Q: The target is the putative regulatory protein ATW55_06850 from Bacillota: MNDRLIDLGYGSYVASSRILAIVNPESAPIKRLIQDAREQMKLIDATFGKKTRAVIMADSGHVILAAIEPEAVTARATQDPDKDVHKAQEAGN
The starting nanobody is: QVQLQESGGGSVQPGGSLTLSCAASGYTFRRALMGWFRQAPGKENEGVAAIAIEIGVTTYADSVKGRFTISRDNAKDTVYLRMNSLKPEDTAIYYCASNDYYGNFNGPYDYWGQGTQVTVSS

Folding the sequences together gives this model.
């Protein structure tokens, strides 16, 4: 688990050490998880109104919504720290 | 009751640096979403940076990305905005804002400080 900041797209970042899981929002169980987190005041919405593409589960019990693909978040979480700042432009992909 | 007090504003030359502080008082700092907004003369209020205090998720406006850094000190219930490479267009009143139970960076933000002036001119 890395301790560097992971670019979530559109100017948002989270420490890699805080991430437990990265999942696709499409399934009904995950949609229920998102709604439960919202009701418990544990939802962080970092999409800025764009379509949720990734759901990030954090070690604090928070659920973070991001508008970049789960594969992109995963790749950034495993990358060399000196490259993560320049990946913010992948939202254009 | 949540109260927010900004400090650290001032005048600097272009290329200079300033660090703003926002001290929070009230009972729910850990759950807070805290951010900085600014309003330049004749312009609408715009978001600059925000942080979800408990988890440390941050966001930045494109205009300040790479130049400004938001951070927190949970022991002091304080959020900082370190501003480097300041430009004349960064001149504005900077407001600290908070939402103590809902983590949407777009807001709404329920609590606002009184503002601190930042002026960048030669």
């Amino acid at each position: 688990m890395n301790d560097r900041l992971i670019d979530l797209g559109y100017g948002s970042y989270v420490a890699s050490s805080r991430i437990l899981a990265i999942v696709n929002p499409e399934s009904a169980p995950i949609k229920r998880l998102i709604q439960d987190a919202r009701e418990q005041m544990k939802l962080i919405d970092a999409t800025f109104g764009k379509k949720t593409r990734a759901v990030i589960m954090a070690d604090s019990g928070h659920v973070i919504l991001a508008a970049i693909e789960p594969e992109a978040v995963t790749a950034r979480a495993t990358q060399d720290p000196d490259k993560d700042v320049h990946k913010a432009q992948e939202a254009g992909n | 009751q949540v109260q927010l007090q900004e400090s650290g504003g001032g005048s600097v030359q272009p290329g200079g640096s300033l660090t703003l502080s926002c001290a929070a008082s009230g009972y729910t700092f850990r759950r807070a979403l805290m951010g900085w907004f600014r309003q330049a003369p004749g312009k609408e209020n715009e978001g600059v940076a925000a942080i979800a205090i408990e988890i440390g998720v941050t966001t930045y406006a494109d205009s300040v990305k790479g130049r400004f850094t938001i951070s927190r000190d949970n022991a002091k219930d304080t959020v900082y905005l370190r501003m480097n490479s300041l430009k004349p267009e960064d001149t504005a009143i900077y407001y600290c804002a908070s939402n103590d139970y809902y983590g949407n960076f777009n807001g709404p933000y329920d609590y606002w400080g009184q503002g601190t002036q930042v002026t960048v001119s030669s």
How does it sit?

A: Numbering sequentially along each chain, the binder's CDR2 runs alongside the target's Gly11 to Tyr13 and covers hydrophobic Val14, Ile44 and Ile64. CDR3 lies against the target's Met41 and Ile44 to Phe48. Every structure and change in binding here is predicted, not measured.

Q: The binder's Glu54 rests against the target's His62. Would E54R help or hurt?

A: It is predicted to hurt badly. No reliable pose emerges. Reversing the charge may be unfavorable with the target's Arg18 and Lys42 in the vicinity.

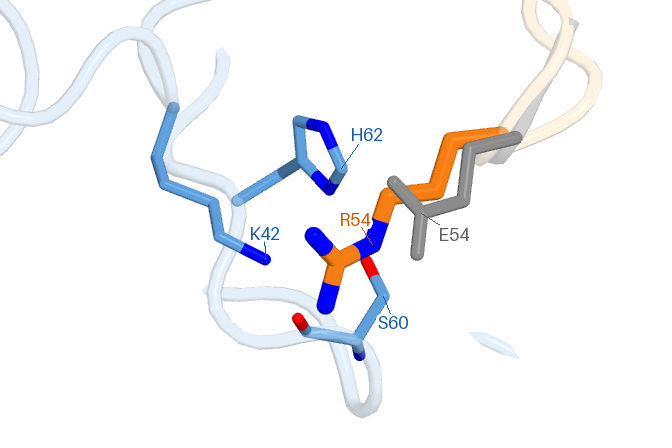
E54R overlaid on the earlier pose near Lys42, Ser60 and His62, with the old side chain gray, the new orange and target residues blue. The close-ups each come from a single predicted structure, whose polar contacts are dashed; a bond that most other predictions lack is treated as absent in the text.

Q: The binder's Thr59 hydrogen-bonds to the target's Ser12 and Gly11 backbone, and touches Phe48. How does T59L compare?

A: Predicted binding is far worse, with no dependable placement. Leucine lacks the hydroxyl that probably anchors this spot.

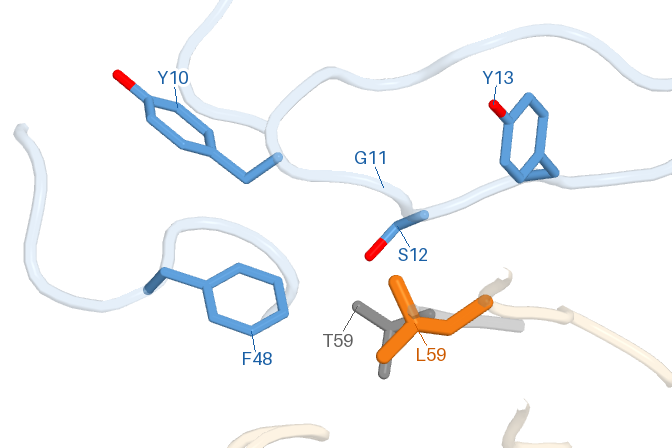
T59L beside the target's Gly11, Ser12 and Phe48.

Q: The binder's Tyr101 leans on the target's Met41. Does Y101L bind more firmly?

A: No, much less firmly in the prediction, and its position is uncertain. Methionine may need the broad aromatic face.

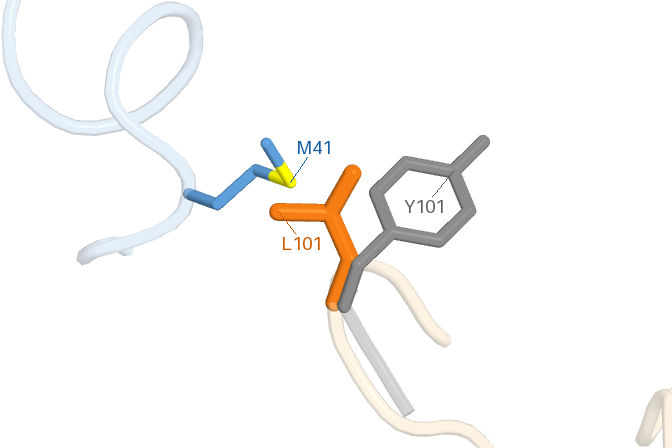
Y101L overlaid on the earlier pose by the target's Met41.

Q: The binder's Thr58 pairs backbones with the target's Tyr13. Would T58R compromise the hold?

A: Unlikely; the computed hold tightens, and this becomes the working design. Arginine keeps the pairing and reaches the target's Leu5, so its length probably adds useful packing.

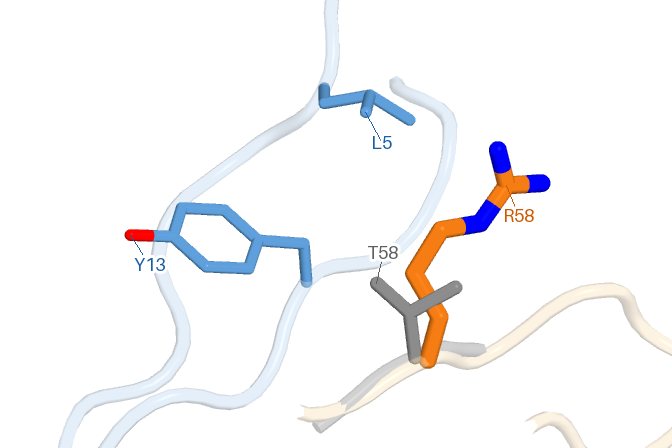
T58R with the target's Leu5 and Tyr13.

Q: The binder's Arg31, in CDR1, grazes the target's Met41. Would R31N help or hurt?

A: It is expected to hurt greatly. Asparagine makes no lasting contact, and the binder's Ile55 leaves the target's Ile44. So faint an original contact hardly explains the drop.

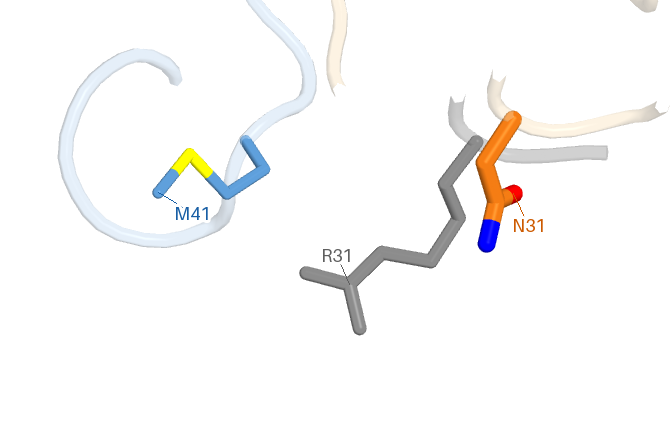
R31N near the target's Met41.

Q: The binder's Val57 nestles among the target's Val14, Ile44 and Ile64. How does V57T compare with the working design?

A: Modelled binding is far worse, without a trustworthy pose. Threonine has valine's shape but presumably buries a hydroxyl among hydrocarbons.

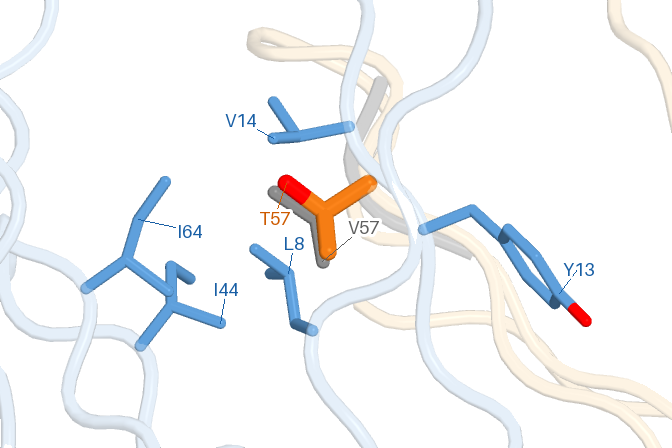
V57T overlaid on the earlier pose by the target's Val14, Ile44 and Ile64.

Q: Does V57P, at that same hydrophobic patch, hold the target more firmly?

A: No, far less firmly by prediction, again with no clear placement. Proline may distort the backbone just before it pairs with the target's strand.

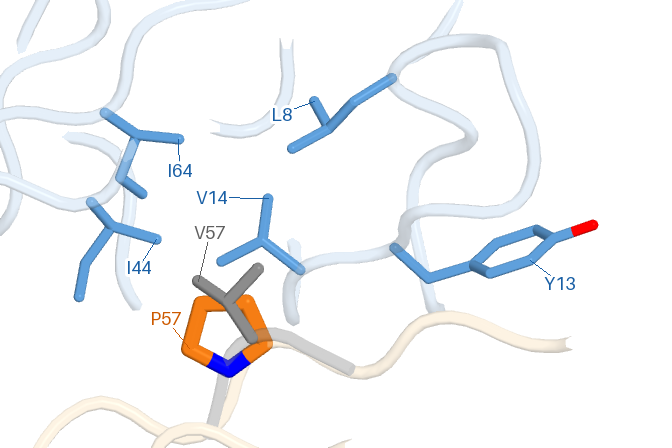
V57P overlaid on the earlier pose by the target's Tyr13, Val14, Ile44 and Ile64.

Q: The binder's Ala52 just brushes the target's Ile44. Would A52R compromise the hold?

A: Yes, severely, according to the prediction, which finds no convincing pose. There is probably little room for a long, charged side chain.

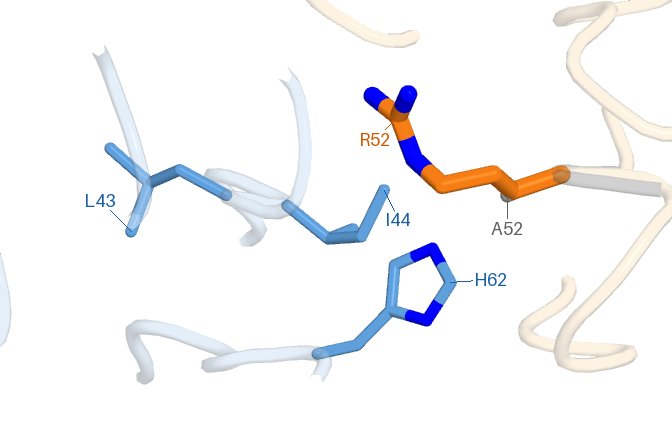
A52R overlaid on the earlier pose near the target's Leu43, Ile44 and His62.

Q: The binder's Asn104 lies against the target's Asp45. Would N104D help or hurt?

A: It is predicted to help, and joins T58R in the working design. Aspartate stays against Asp45 despite their like charges, so local chemistry doesn't explain the gain. A shift in seating might: the binder's Phe29 and Arg30 now meet the target's Met41, and Glu54 hydrogen-bonds to His62.

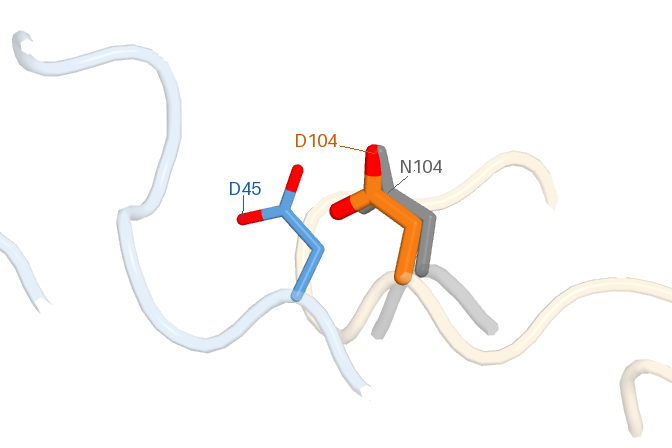
N104D beside the target's Asp45.

Q: The binder's Phe105 contacts the target's Ile44, Ala46 and Phe48 and pairs backbones with Asp45. How does F105Y compare?

A: Computed binding is far worse, and no pose is credible. The added hydroxyl may lack space or a partner in this nonpolar site.

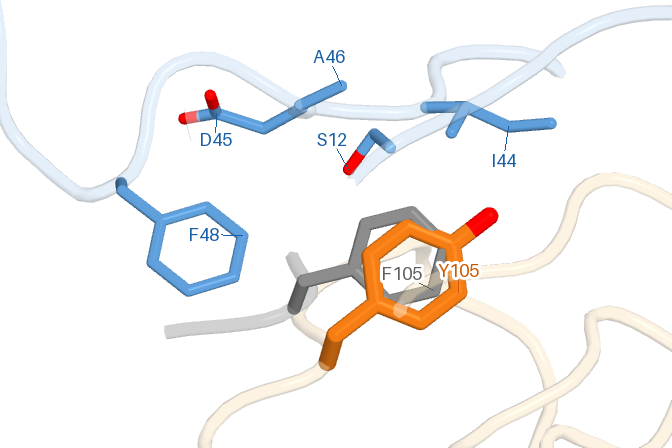
F105Y among the target's Ile44, Asp45, Ala46 and Phe48.

Q: Back at the binder's Val57, against the target's Val14, Ile44 and Ile64, does V57L bind more firmly?

A: No, much less firmly in the model. Leucine keeps Val14 and Ile64 but loses Ile44. The binder's Tyr102 moves onto Ile44 and His62, while the Phe29 contact and Glu54 hydrogen bond disappear. Taken with threonine and proline, this suggests the site needs both valine's shape and its nonpolarity.

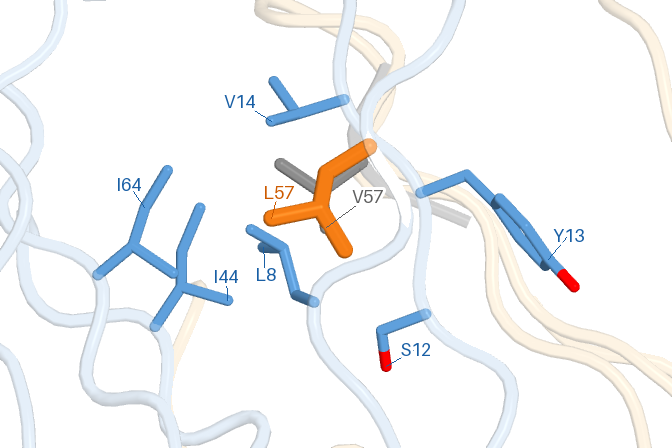
V57L by the target's Val14, Ile44 and Ile64.

Q: In the working design, Arg58 touches the target's Leu5, pairs with Tyr13 and also forms a salt bridge with Glu90. Would R58I compromise the hold?

A: Yes, the predicted hold weakens. Isoleucine keeps the pairing and packs against Tyr13, but loses Leu5 and Glu90. The binder's Phe29 and Arg30 leave the target's Met41 as Arg31 meets it, and Glu54's hydrogen bond goes. Like threonine, isoleucine probably lacks the reach and charge.

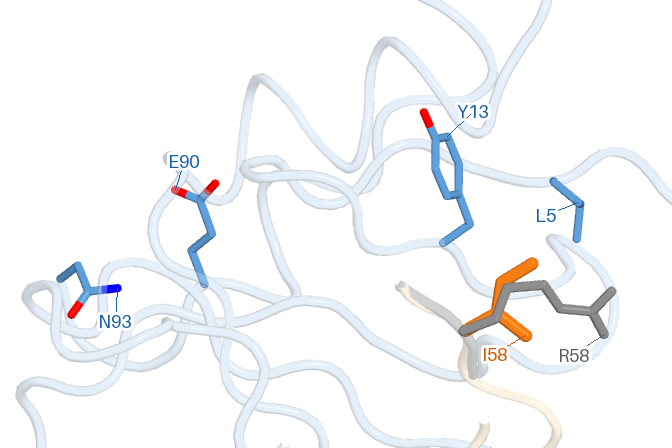
R58I with the target's Leu5, Tyr13 and Glu90.

Q: The binder's Glu54 now hydrogen-bonds to the target's His62. Would E54M help or hurt?

A: It is expected to hurt considerably. Methionine only skims His62, and the binder's Phe29 leaves Met41, although Ile55 gains the target's Ala58. With arginine also faring poorly, the carboxylate seems to matter.

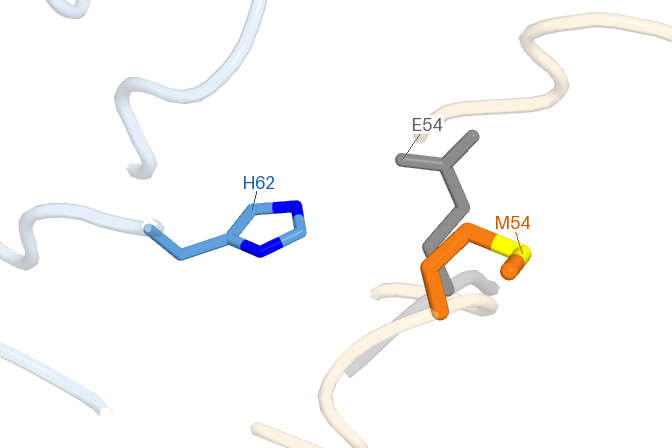
E54M beside the target's His62.

Q: The binder's Arg30 rests on the target's Met41. How does R30F compare?

A: Predicted binding is worse. Phenylalanine finds no stable contact. The binder's Tyr102 takes up Met41 and Ile44, but Phe29 lets go, and the Glu54–His62 and Thr59–Ser12 hydrogen bonds vanish. The rigid ring may unsettle the seating.

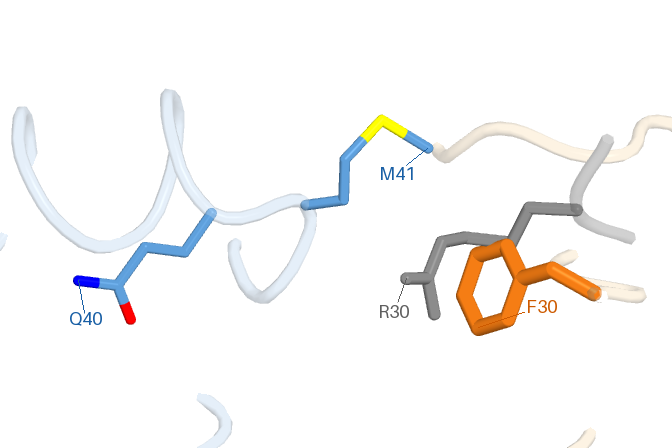
R30F near the target's Gln40 and Met41.

Q: The binder's Phe29 also touches the target's Met41. Does F29M bind more firmly?

A: No, about as firmly by prediction, so Phe29 stays. Methionine scarcely reaches Met41, and the binder's Ile55 slips off Ile44, suggesting neither contact is decisive alone.

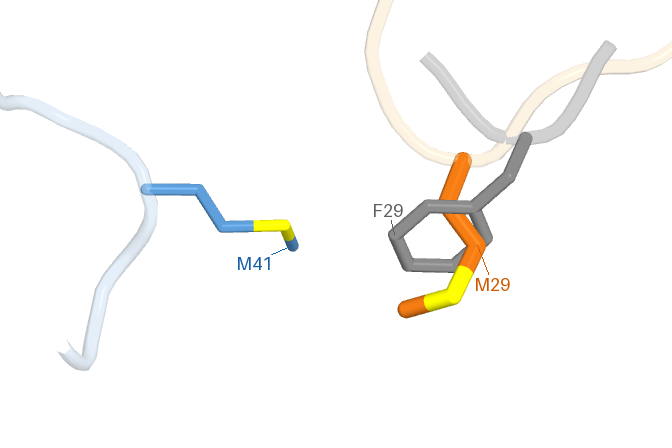
F29M near the target's Met41.

Q: The binder's Asn106 sits against the target's Phe48. Would N106S compromise the hold?

A: Yes, the modelled hold weakens sharply. Serine hardly meets Phe48, and the binder's Phe29 loses Met41. It is probably too short to cover the ring.

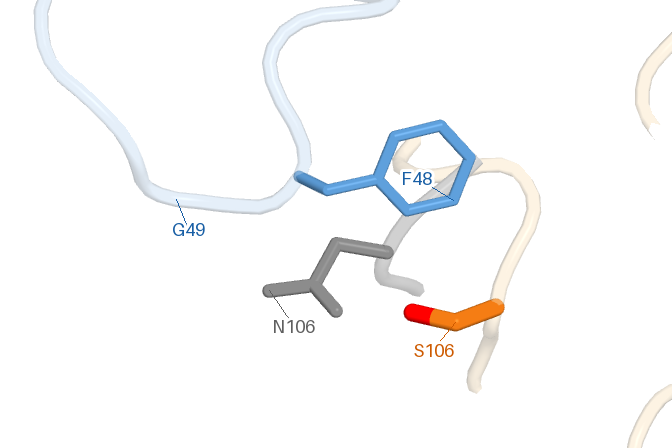
N106S beside the target's Phe48 and Gly49.

Q: Which design comes out best?

A: The one carrying T58R and N104D. It is predicted to bind far better than the start, with moderate confidence in the interface.

Its sequence is: QVQLQESGGGSVQPGGSLTLSCAASGYTFRRALMGWFRQAPGKENEGVAAIAIEIGVRTYADSVKGRFTISRDNAKDTVYLRMNSLKPEDTAIYYCASNDYYGDFNGPYDYWGQGTQVTVSS

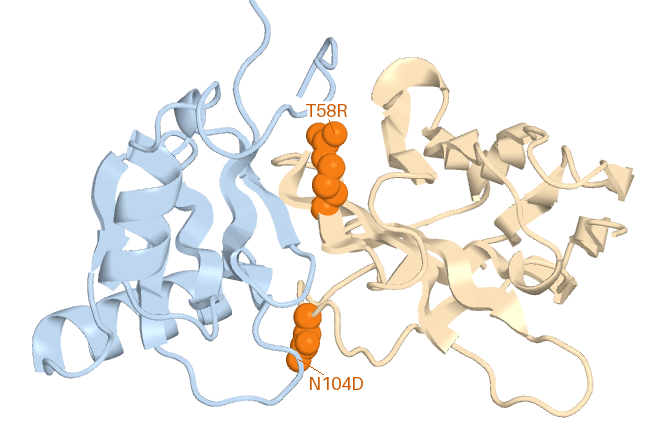
The final complex, with the target pale blue, the binder pale orange and the substituted side chains as orange spheres.

Q: What does this target want from a binder?

A: The predictions favor backbone pairing with the target's Gly11, Tyr13 and Asp45, around a closely fitted hydrophobic core: the binder's Val57 on Val14, Ile44 and Ile64, Phe105 on Ile44, Ala46 and Phe48, and a small residue at 52.

Around that core, they favor a hydroxyl at binder position 59 for the target's Gly11 and Ser12, a carboxylate at 54 for His62, and a long, positive side chain at 58 for Leu5 and Glu90. The binder's Tyr101 suits the target's Met41, and Asn106 suits Phe48. Aspartate at 104 and arginines at 30 and 31 are preferred for less clear reasons, while 29 tolerates methionine.

They disfavor adding hydroxyls, proline or bulk to the core, trading its polar neighbors for hydrophobic residues, and shrinking the side chains at 101 and 106.